# Mutating an antibody Fv against a tRNA-binding domain-containing protein

Target, a tRNA-binding domain-containing protein: MRVGVVADAQEFPEARRPAYRLWIDFGPLGVKRSSAQITHRYRPADLIGRSVVAVVNFPPKRIGPFVSEVLVLGAWNDAGEVILLHPDAPVAPGSKIG

Starting Fv, with heavy (H:) and light (L:) chains each numbered sequentially: VH: QVQLQESGPGLVKPSETLSLTCTVSGFSIKIATWHWVRQAPGKGLEWLGVIYYLGDAAYNTPFTSRLTISVDTSKNQFSLKLSSVTAADTAVYYCARFYQIALDHWGQGTLVTVSS VL: EIVLTQSPDFQSVTPKEKVTITCRASQSVVRILHWYQQKPDQSPKLLIKHVSTLESGIPSRFSGSGSGTDFTLTINSLEAEDAATYYCQQILEKPWTFGQGTKLEIK

In silico complex, binder last:
């Protein structure tokens, strides 16, 4: 698992469940793509520059025309909405979770 | 306030190694990624590579055999070594901070001339 | 490698005019494109990030637009201090690349 920084976020109308397409910078590892079901509490503009935690050794998964390479992690609140995980203080993109 | 400052010899002989250090003040080297970019006289910007404070690095393709970027977290510094230089390596060398999504702070640049 | 081609390479402009600079990518960079300003004998300065978000302290006469392969930097009413070289940059795919630059001079 690694910390990444969201470089872009876009609507994903082709997804069966409400989701966004994310492009996430992991420093020297480069930018990786993710499909994330985080539409309840987040809007694409709010995601730009945000730190996230992702599983980066995940097998790529095709979702329509989009390939998801990493899994962004979150927890569900009592309303069933995803709350993103992030470091409680700034860390560089690509930092390991250990 | 964040400041980046390049230092090193301004004149390097052909076939030798160009060596530069960037000193970072007002910000921890551990919470961003760090880049070298160069600009030949009268030319555009060329990205050289990036380093993460634990030593992972990535380089622009033409430089993978000659370029090493390193970091010294105890001094809040990162460095560039470019081996086997020629006149084509004459340029202003910039260090820069990548924070959040962009290169938001740049050093003032240092001219390195490769000449006999 | 993603090549960014700017247009024009050079433009001589009159103060108060609207100036438009384009950046075309050889393949989609989605919206992961930034603009830098470099005044003579100075370091580059981040001007606009993520296509259209002005960096703090940048005058509102600057704006950016585009997505995918076609991007535009606009200076709505040129000031003499805007004489500089402007670069677009993509960071979607390594190696990170800059456009070749667009130099603006004041008549």
């Amino acid at each position: 698992m690694r910390v990444g920084v969201v470089a872009d976020a876009q609507e994903f109308p082709e997804a069966r469940r409400p989701a966004y397409r994310l492009w996430i910078d992991f420093g020297p590892l480069g930018v990786k793509r993710s499909s994330a079901q985080i539409t309840h509490r987040y809007r694409p503009a709010d995601l730009i520059g945000r730190s996230v935690v992702a599983v980066v050794n995940f097998p790529p998964k095709r979702i329509g025309p989009f390939v998801s390479e990493v899994l962004v992690l979150g927890a569900w609140n009592d309303a069933g909405e995803v709350i993103l995980l992030h470091p409680d203080a700034p860390v560089a993109p690509g930092s390991k979770i250990g | 306030q964040v400041q980046l400052q390049e230092s090193g010899p301004g004149l390097v002989k052909p076939s030798e190694t160009l060596s530069l250090t960037c000193t970072v003040s007002g910000f921890s080297i551990k919470i961003a990624t760090w880049h070298w970019v160069r600009q030949a006289p009268g030319k555009g910007l060329e990205w050289l590579g990036v380093i993460y404070y634990l030593g992972d690095a990535a380089y622009n393709t033409p430089f993978t055999s000659r370029l090493t970027i390193s970091v010294d977290t105890s001094k809040n510094q990162f460095s560039l070594k470019l081996s086997s230089v020629t006149a084509a390596d004459t340029a202003v060398y910039y260090c820069a901070r990548f924070y959040q999504i962009a290169l938001d702070h740049w050093g003032q640049g240092t001219l390195v001339t490769v000449s006999s | 490698e993603i090549v960014l081609t700017q247009s024009p390479d050079f433009q001589s402009v009159t103060p108060k005019e609207k100036v438009t600079i384009t950046c075309r990518a050889s393949q989609s960079v989605v919206r992961i494109l930034h603009w830098y300003q470099q005044k003579p004998d100075q370091s580059p300065k981040l001007l606009i990030k993520h296509v259209s978000t002005l960096e703090s302290g940048i005058p509102s006469r600057f704006s950016g637009s585009g997505s995918g392969t076609d991007f535009t930097l606009t200076i709505n009413s040129l000031e003499a201090e805007d004489a500089a070289t402007y670069y677009c940059q993509q960071i979607l795919e390594k190696p990170w690349t800059f456009g070749q630059g667009t130099k603006l001079e004041i008549k």

All structures and outcomes below came from comparing computed models, and none was measured.

## Step 1: H:D56F, H:F98R and H:I101W

In the starting design, the first baseline, H:Asp56 rested on the target's Pro28 and H:Phe98 on its Asp25 (target residues carry no prefix). H:Ile101 only grazed Val5, Val6, Ala7, Ile48 and Gly49. In the triple variant, predicted recognition of the target was poorer than in the baseline.

H:Phe56 added Leu29, H:Arg98 formed a salt bridge with Asp25, and H:Trp101 lay against Ile48 and Gly49, but H:Thr33 lost Pro93. The larger side chains may have shifted the fit at a cost their new contacts did not repay.

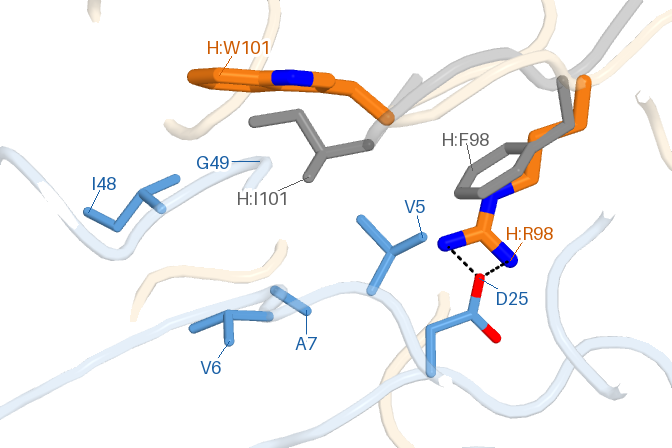
H:I101W and H:F98R near Ala7, Asp25, Ile48 and Gly49, with old side chains gray, new ones orange and target residues blue. These views use one predicted model apiece and draw its polar contacts as dashes; the description keeps to bonds found in a majority of the models.

## Step 2: H:A57V and L:L92Q

H:Ala57 lay at the fringe of Pro28, and L:Leu92 brushed Trp23 and Val31. Against the baseline, this pair was predicted to lose heavily on binding.

The variant could not be placed reliably on the target, so no contacts explained the loss. A branched valine or a polar glutamine might have disturbed its own loop.

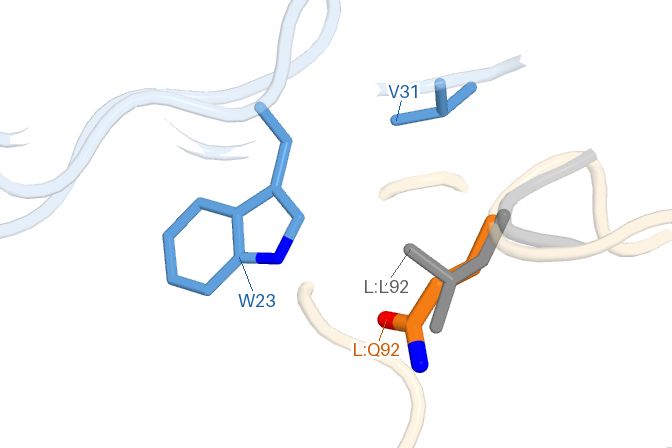
L:L92Q beside the target's Trp23 and Val31.

## Step 3: H:Q100L and L:K94R

H:Gln100 just reached Val5, while L:Lys94 hydrogen-bonded to the backbone of Pro28. With both mutations, affinity was expected to stay put.

H:Leu100 only skimmed Val5 and Gly49, and L:Arg94, another long, positive hydrogen-bond donor, kept the bond to Pro28. The tie could have reflected either two neutral changes or opposing effects.

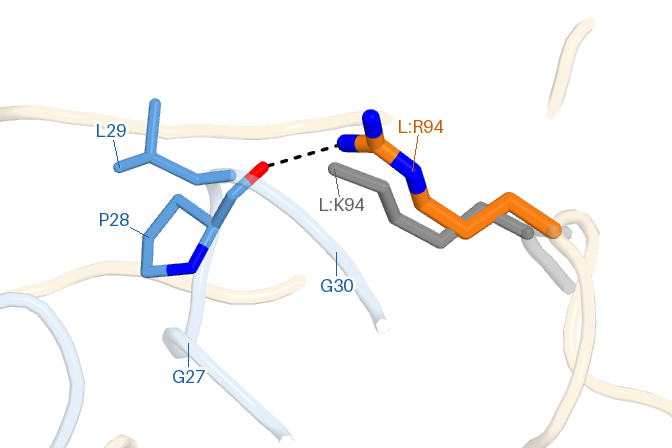
L:K94R beside target residues Gly27 to Gly30.

## Step 4: H:D56W, H:I101F and L:K94Y

H:Asp56 and L:Lys94 both met Pro28, and H:Ile101 sat loosely by Val5 to Ala7, Ile48 and Gly49. With aromatic rings at all three positions, the modelled binder engaged the target less strongly than the baseline did.

H:Trp56 covered Arg2, Pro28 and Leu29, and H:Phe101 met Ala7 and Asp25. L:Tyr94 bonded to the Gly27 backbone and lay over Gly27, Pro28 and Gly30. However, H:Thr33 again lost Pro93, and the backbone of L:Arg31 lost its bond to Asp8. As in step 1, added bulk seemed to displace existing contacts.

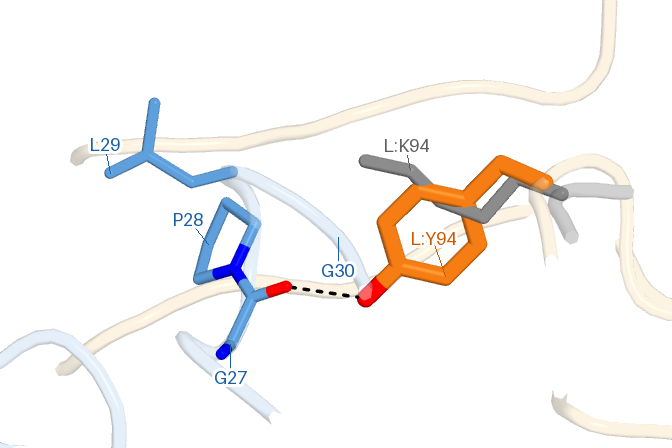
L:K94Y beside target residues Gly27 to Gly30.

## Step 5: H:Q100Y and L:V30I

H:Gln100 had little contact beyond a brush with Val5, whereas L:Val30 sat against Asp8 and Trp23. Swapping in tyrosine and isoleucine left a weaker predicted binder.

H:Tyr100 bonded to the Ile48 backbone and rested on Gly49. L:Ile30 kept Trp23 but not Asp8, and the L:Arg31 backbone bond to Asp8 vanished. Loosening around Asp8 may have outweighed the tyrosine's contacts, though either mutation could have been responsible.

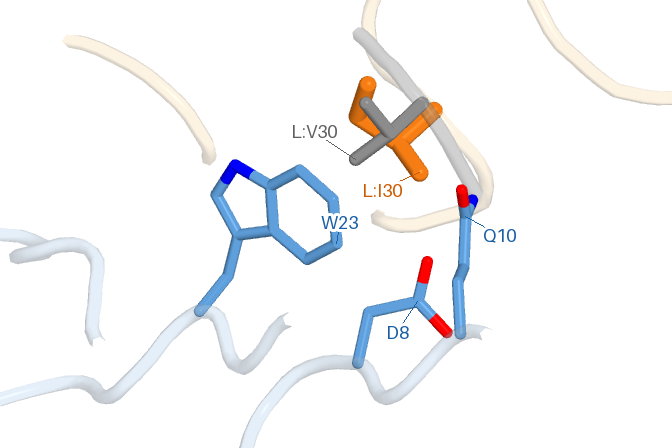
L:V30I with the target's Asp8, Gln10 and Trp23.

## Step 6: H:D56S

H:Asp56, which leaned on Pro28, became a smaller, uncharged serine. With H:D56S, the binder was predicted to bind just as before.

H:Ser56 still met Pro28, suggesting that this contact did not need a negative charge. The baseline kept aspartate.

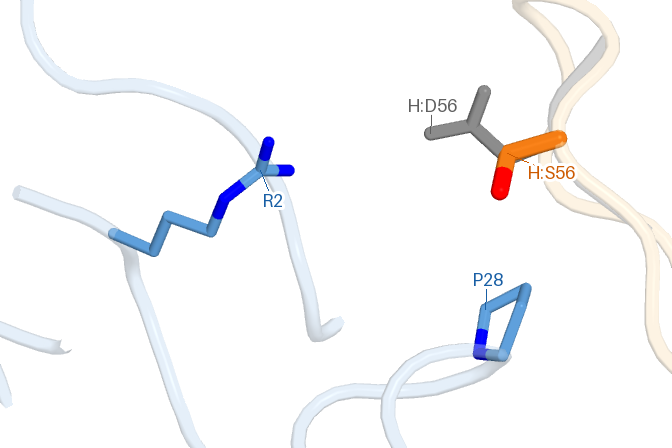
H:D56S with the target's Arg2 and Pro28.

## Step 7: L:R31Y and L:K94H

L:Arg31 bonded to Asp8 through its own backbone, and L:Lys94 bonded to the backbone of Pro28. In the double variant, computed recognition equalled that of the baseline.

L:Tyr31 lay against Asp8 and Gln10, and L:His94 against Pro28. Ring packing apparently made up for the lost hydrogen bonds, and neither mutation was kept.

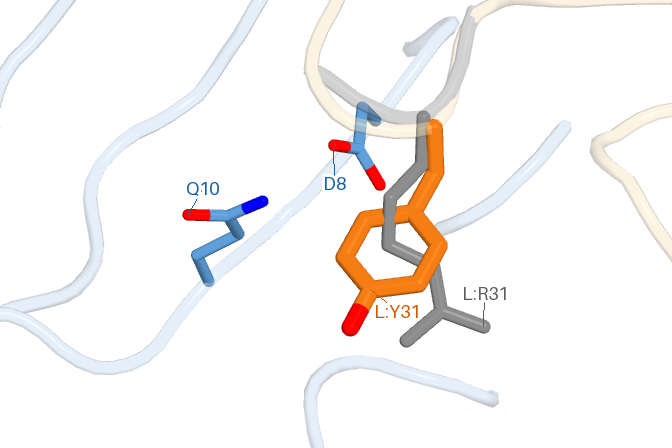
L:R31Y with the target's Asp8 and Gln10.

## Step 8: H:Q100L

H:Gln100, at the edge of Val5, was now changed to leucine alone. Against the baseline, H:Q100L lost on predicted binding.

Leucine made only glancing contact with Val5 and Gly49, which did not explain the loss; perhaps its hydrophobic surface stayed exposed. Since the same mutation tied when paired with L:K94R in step 3, that arginine may have compensated.

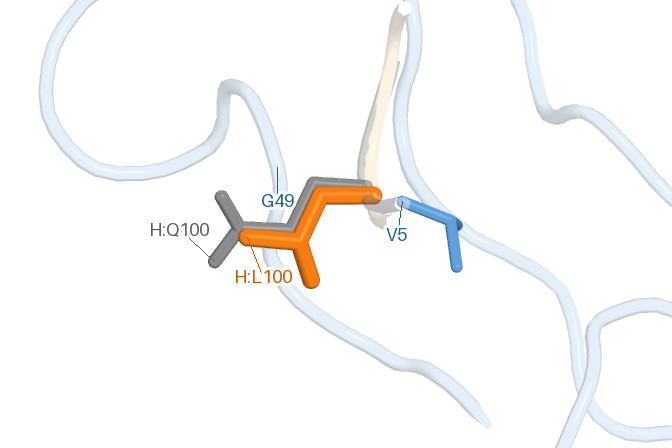
H:Q100L near the target's Val5 and Gly49.

## Step 9: H:Y52F and L:K94R

H:Tyr52 lay among Pro28, Ala92, Gly94 and Ser95 and hydrogen-bonded to Ser95, while L:Lys94 held the Pro28 backbone. With these mutations, affinity was expected to increase, and the variant became the baseline.

H:Phe52 kept the ring's packing without the hydrogen bond, L:Arg94 kept the bond to Pro28, and H:Ala58 slipped off Pro28. The hydroxyl thus appeared dispensable. Steps 3 and 8 hinted that arginine contributed, but neither mutation was tested alone.

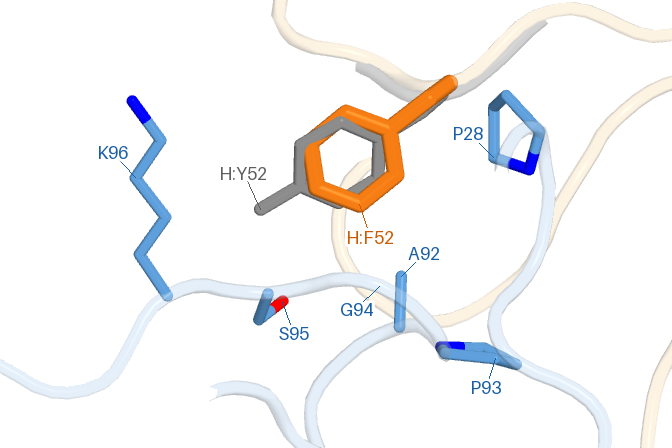
H:Y52F with the target's Pro28 and Ala92 to Lys96.

## Step 10: L:I32F

L:Ile32, in CDR-L1, nestled against Ala7, Asp8 and Trp23. In the prediction, the L:I32F variant engaged the target far less strongly than the baseline did.

No trustworthy arrangement of the complex emerged. Isoleucine probably filled a snug space that could not take a longer, rigid ring.

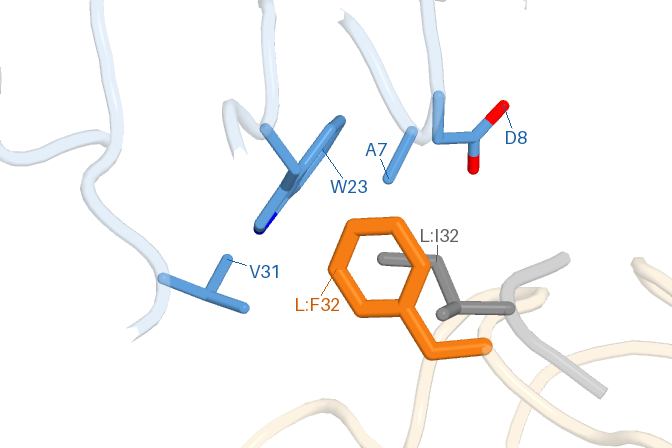
L:I32F with the target's Ala7, Asp8, Trp23 and Val31.

## Step 11: H:F98H

In this baseline, H:Phe98 of CDR-H3 made only faint contact with Asp25. Swapping in histidine gave a stronger predicted binder, which became the baseline.

H:His98 touched Asp25 just as lightly, so the contacts did not account for the gain. A smaller, polar ring plausibly suited the neighbourhood of a carboxylate better than a phenyl group did.

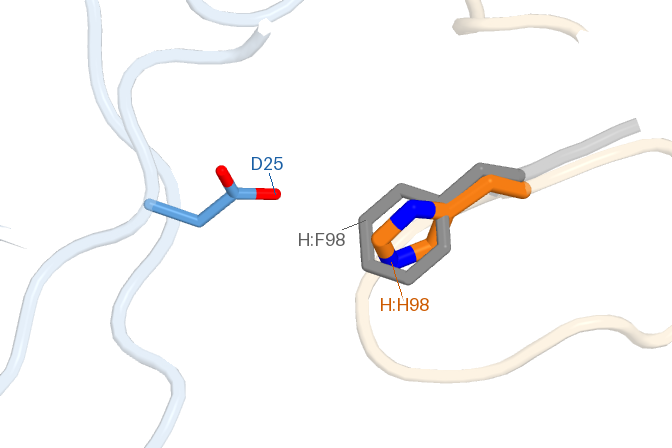
H:F98H beside the target's Asp25.

## Step 12: H:K30R, H:T33S and L:R31S

H:Lys30 grazed Ala92, and H:Thr33 rested on Pro93. Besides its backbone bond to Asp8, L:Arg31 now had a salt bridge to that residue and a bond to the Ala9 backbone. With all three mutations, the binder was expected to bind much as before, and the baseline stood.

H:Arg30 stayed peripheral, H:Ser33 loosened from Pro93, and L:Ser31 kept only the backbone bond. Meanwhile H:Asp56 moved from Pro28 to Leu29, and H:His98 gained a hydrogen bond to Asp25, which may have offset the losses.

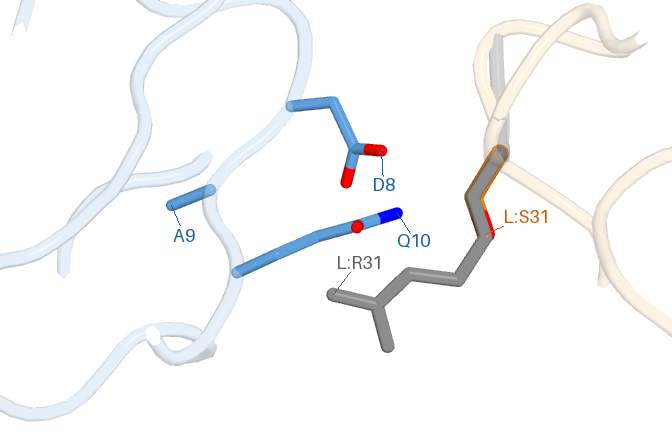
L:R31S with the target's Asp8, Ala9 and Gln10.

## Step 13: H:Y99F, L:R31E and L:R94Q

H:Tyr99 skimmed Pro90, L:Arg31 engaged Asp8 and Ala9, and L:Arg94 bonded to the Pro28 backbone. In this variant, predicted recognition matched the baseline, which was retained.

H:Phe99 had no consistent contact, and L:Gln94 preserved the bond to Pro28. L:Glu31 brought a like charge close to Asp8 yet kept its backbone bond. The charge at this position therefore seemed to matter little.

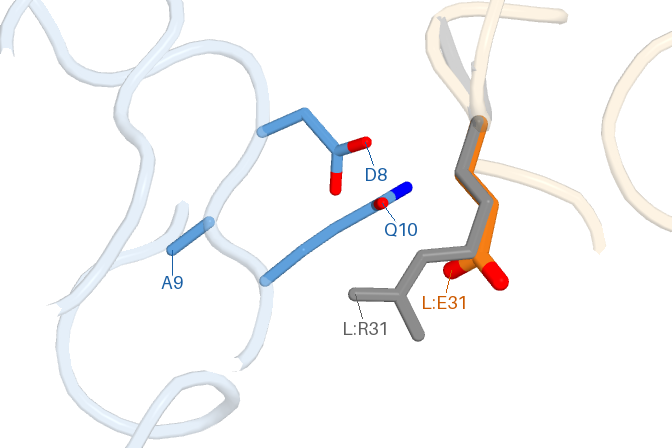
L:R31E with the target's Asp8, Ala9 and Gln10.

## Step 14: L:V30P

L:Val30 touched both Asp8 and Trp23. Against the baseline, L:V30P tied on modelled binding and was not adopted at this step.

L:Pro30 kept Trp23 and gave up Asp8, suggesting that the latter contact was expendable. Unlike in step 5, the neighbouring L:Arg31 backbone bond survived.

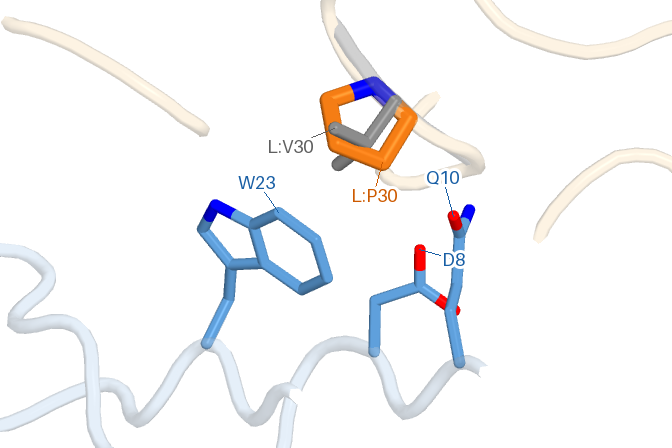
L:V30P with the target's Asp8, Gln10 and Trp23.

## Step 15: H:Q100P, L:V30P and L:R94W

H:Gln100 brushed Val5 and Gly49, L:Val30 met Asp8 and Trp23, and L:Arg94 bonded to the Pro28 backbone. With these mutations, computed affinity increased, and all three entered the baseline.

L:Trp94 kept the hydrogen bond and also lay against Pro28 and Gly30. H:Pro100 stayed marginal, L:Pro30 kept Trp23, and H:Ile101 lost its packing against Ile48. An indole can both donate a hydrogen bond and cover a flat surface, making tryptophan a plausible contributor. L:V30P had tied alone, but H:Pro100 might also have helped by stiffening CDR-H3.

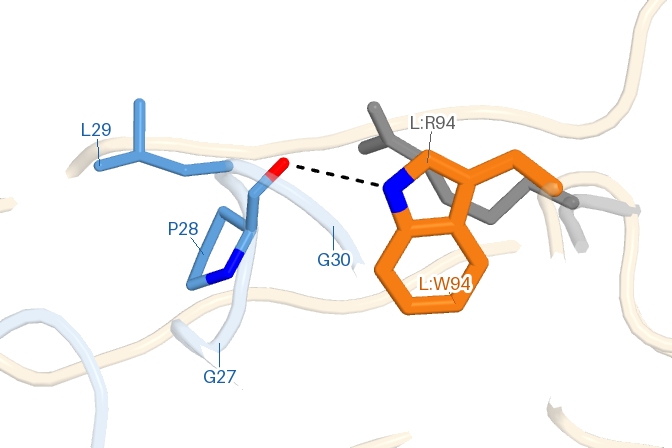
L:R94W beside target residues Gly27 to Gly30.

## Step 16: H:I31E, H:H98Y and H:P100Q

H:Ile31 rested on Pro90, H:His98 just reached Asp25, and H:Pro100 grazed Val5 and Gly49. The modelled variant engaged the target far less strongly than the baseline did.

H:Glu31 still met Pro90, H:Tyr98 bonded to Asp25 and touched Pro93, and H:Gln100 had no lasting contact. H:Phe52 traded Pro93 for Ala92 and Ser95, both of which H:Tyr53 lost. A charge against nonpolar Pro90, a larger ring near Asp25 or a looser CDR-H3 could each have contributed.

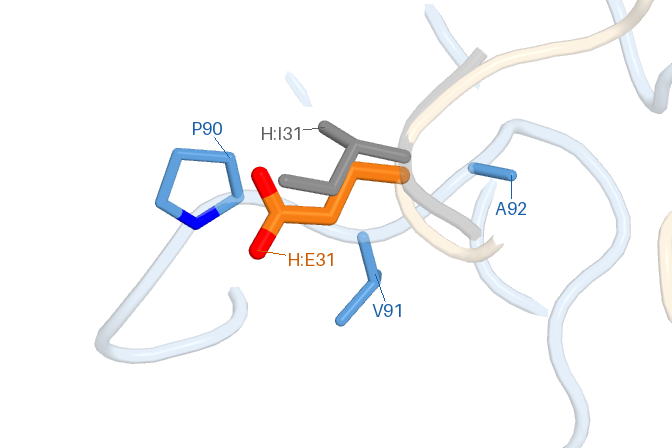
H:I31E with the target's Pro90, Val91 and Ala92.

## The resulting design and what the target wanted

The best design came from step 15 and was predicted to bind far better than the start. Relative to the start, it carried H:Y52F, H:F98H, H:Q100P, L:V30P and L:K94W.

Final Fv: VH: QVQLQESGPGLVKPSETLSLTCTVSGFSIKIATWHWVRQAPGKGLEWLGVIFYLGDAAYNTPFTSRLTISVDTSKNQFSLKLSSVTAADTAVYYCARHYPIALDHWGQGTLVTVSS VL: EIVLTQSPDFQSVTPKEKVTITCRASQSVPRILHWYQQKPDQSPKLLIKHVSTLESGIPSRFSGSGSGTDFTLTINSLEAEDAATYYCQQILEWPWTFGQGTKLEIK

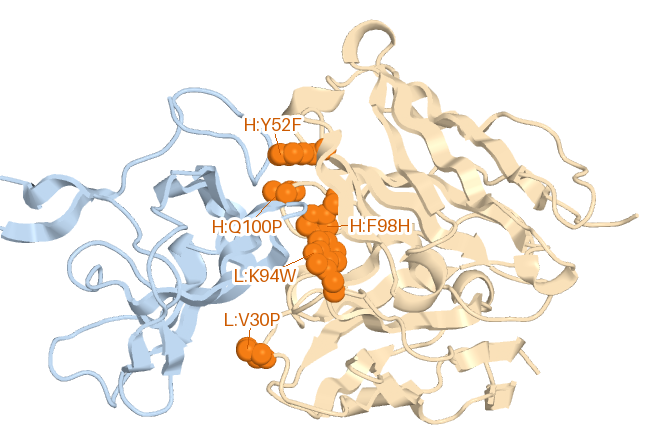
The whole final complex, with the target pale blue, the binder pale orange and side chains that differ from the start as orange spheres.

In the confidently modelled final interface, the heavy chain covered the loop from Pro90 to Lys96 with H:Ile31, H:Thr33, H:Phe52, H:Tyr53 and H:Leu54. The predictions favored largely nonpolar and aromatic side chains there, with H:Tyr53 bonding to Ser95. Near Asp25, they preferred histidine to phenylalanine at H:98, the only gain traced to a single mutation.

Around Pro28, they favored a ring at H:52, a small residue at H:56 and a hydrogen-bond donor at L:94, which was tryptophan in the best combination. Around Asp8 and Trp23, the favored design had compact side chains, with proline or valine serving at L:30 and isoleucine at L:32. L:His50 and the backbone of L:31 bonded to Asp8, while the L:31 side chain could vary widely.

The predictions argued against phenylalanine at L:32 and leucine at H:100. They also disfavored combinations that put bulky rings at both H:56 and H:101, paired H:Q100Y with L:V30I or H:A57V with L:L92Q, or joined H:I31E to H:H98Y and H:P100Q. New contacts often failed to improve predicted binding when established ones were displaced.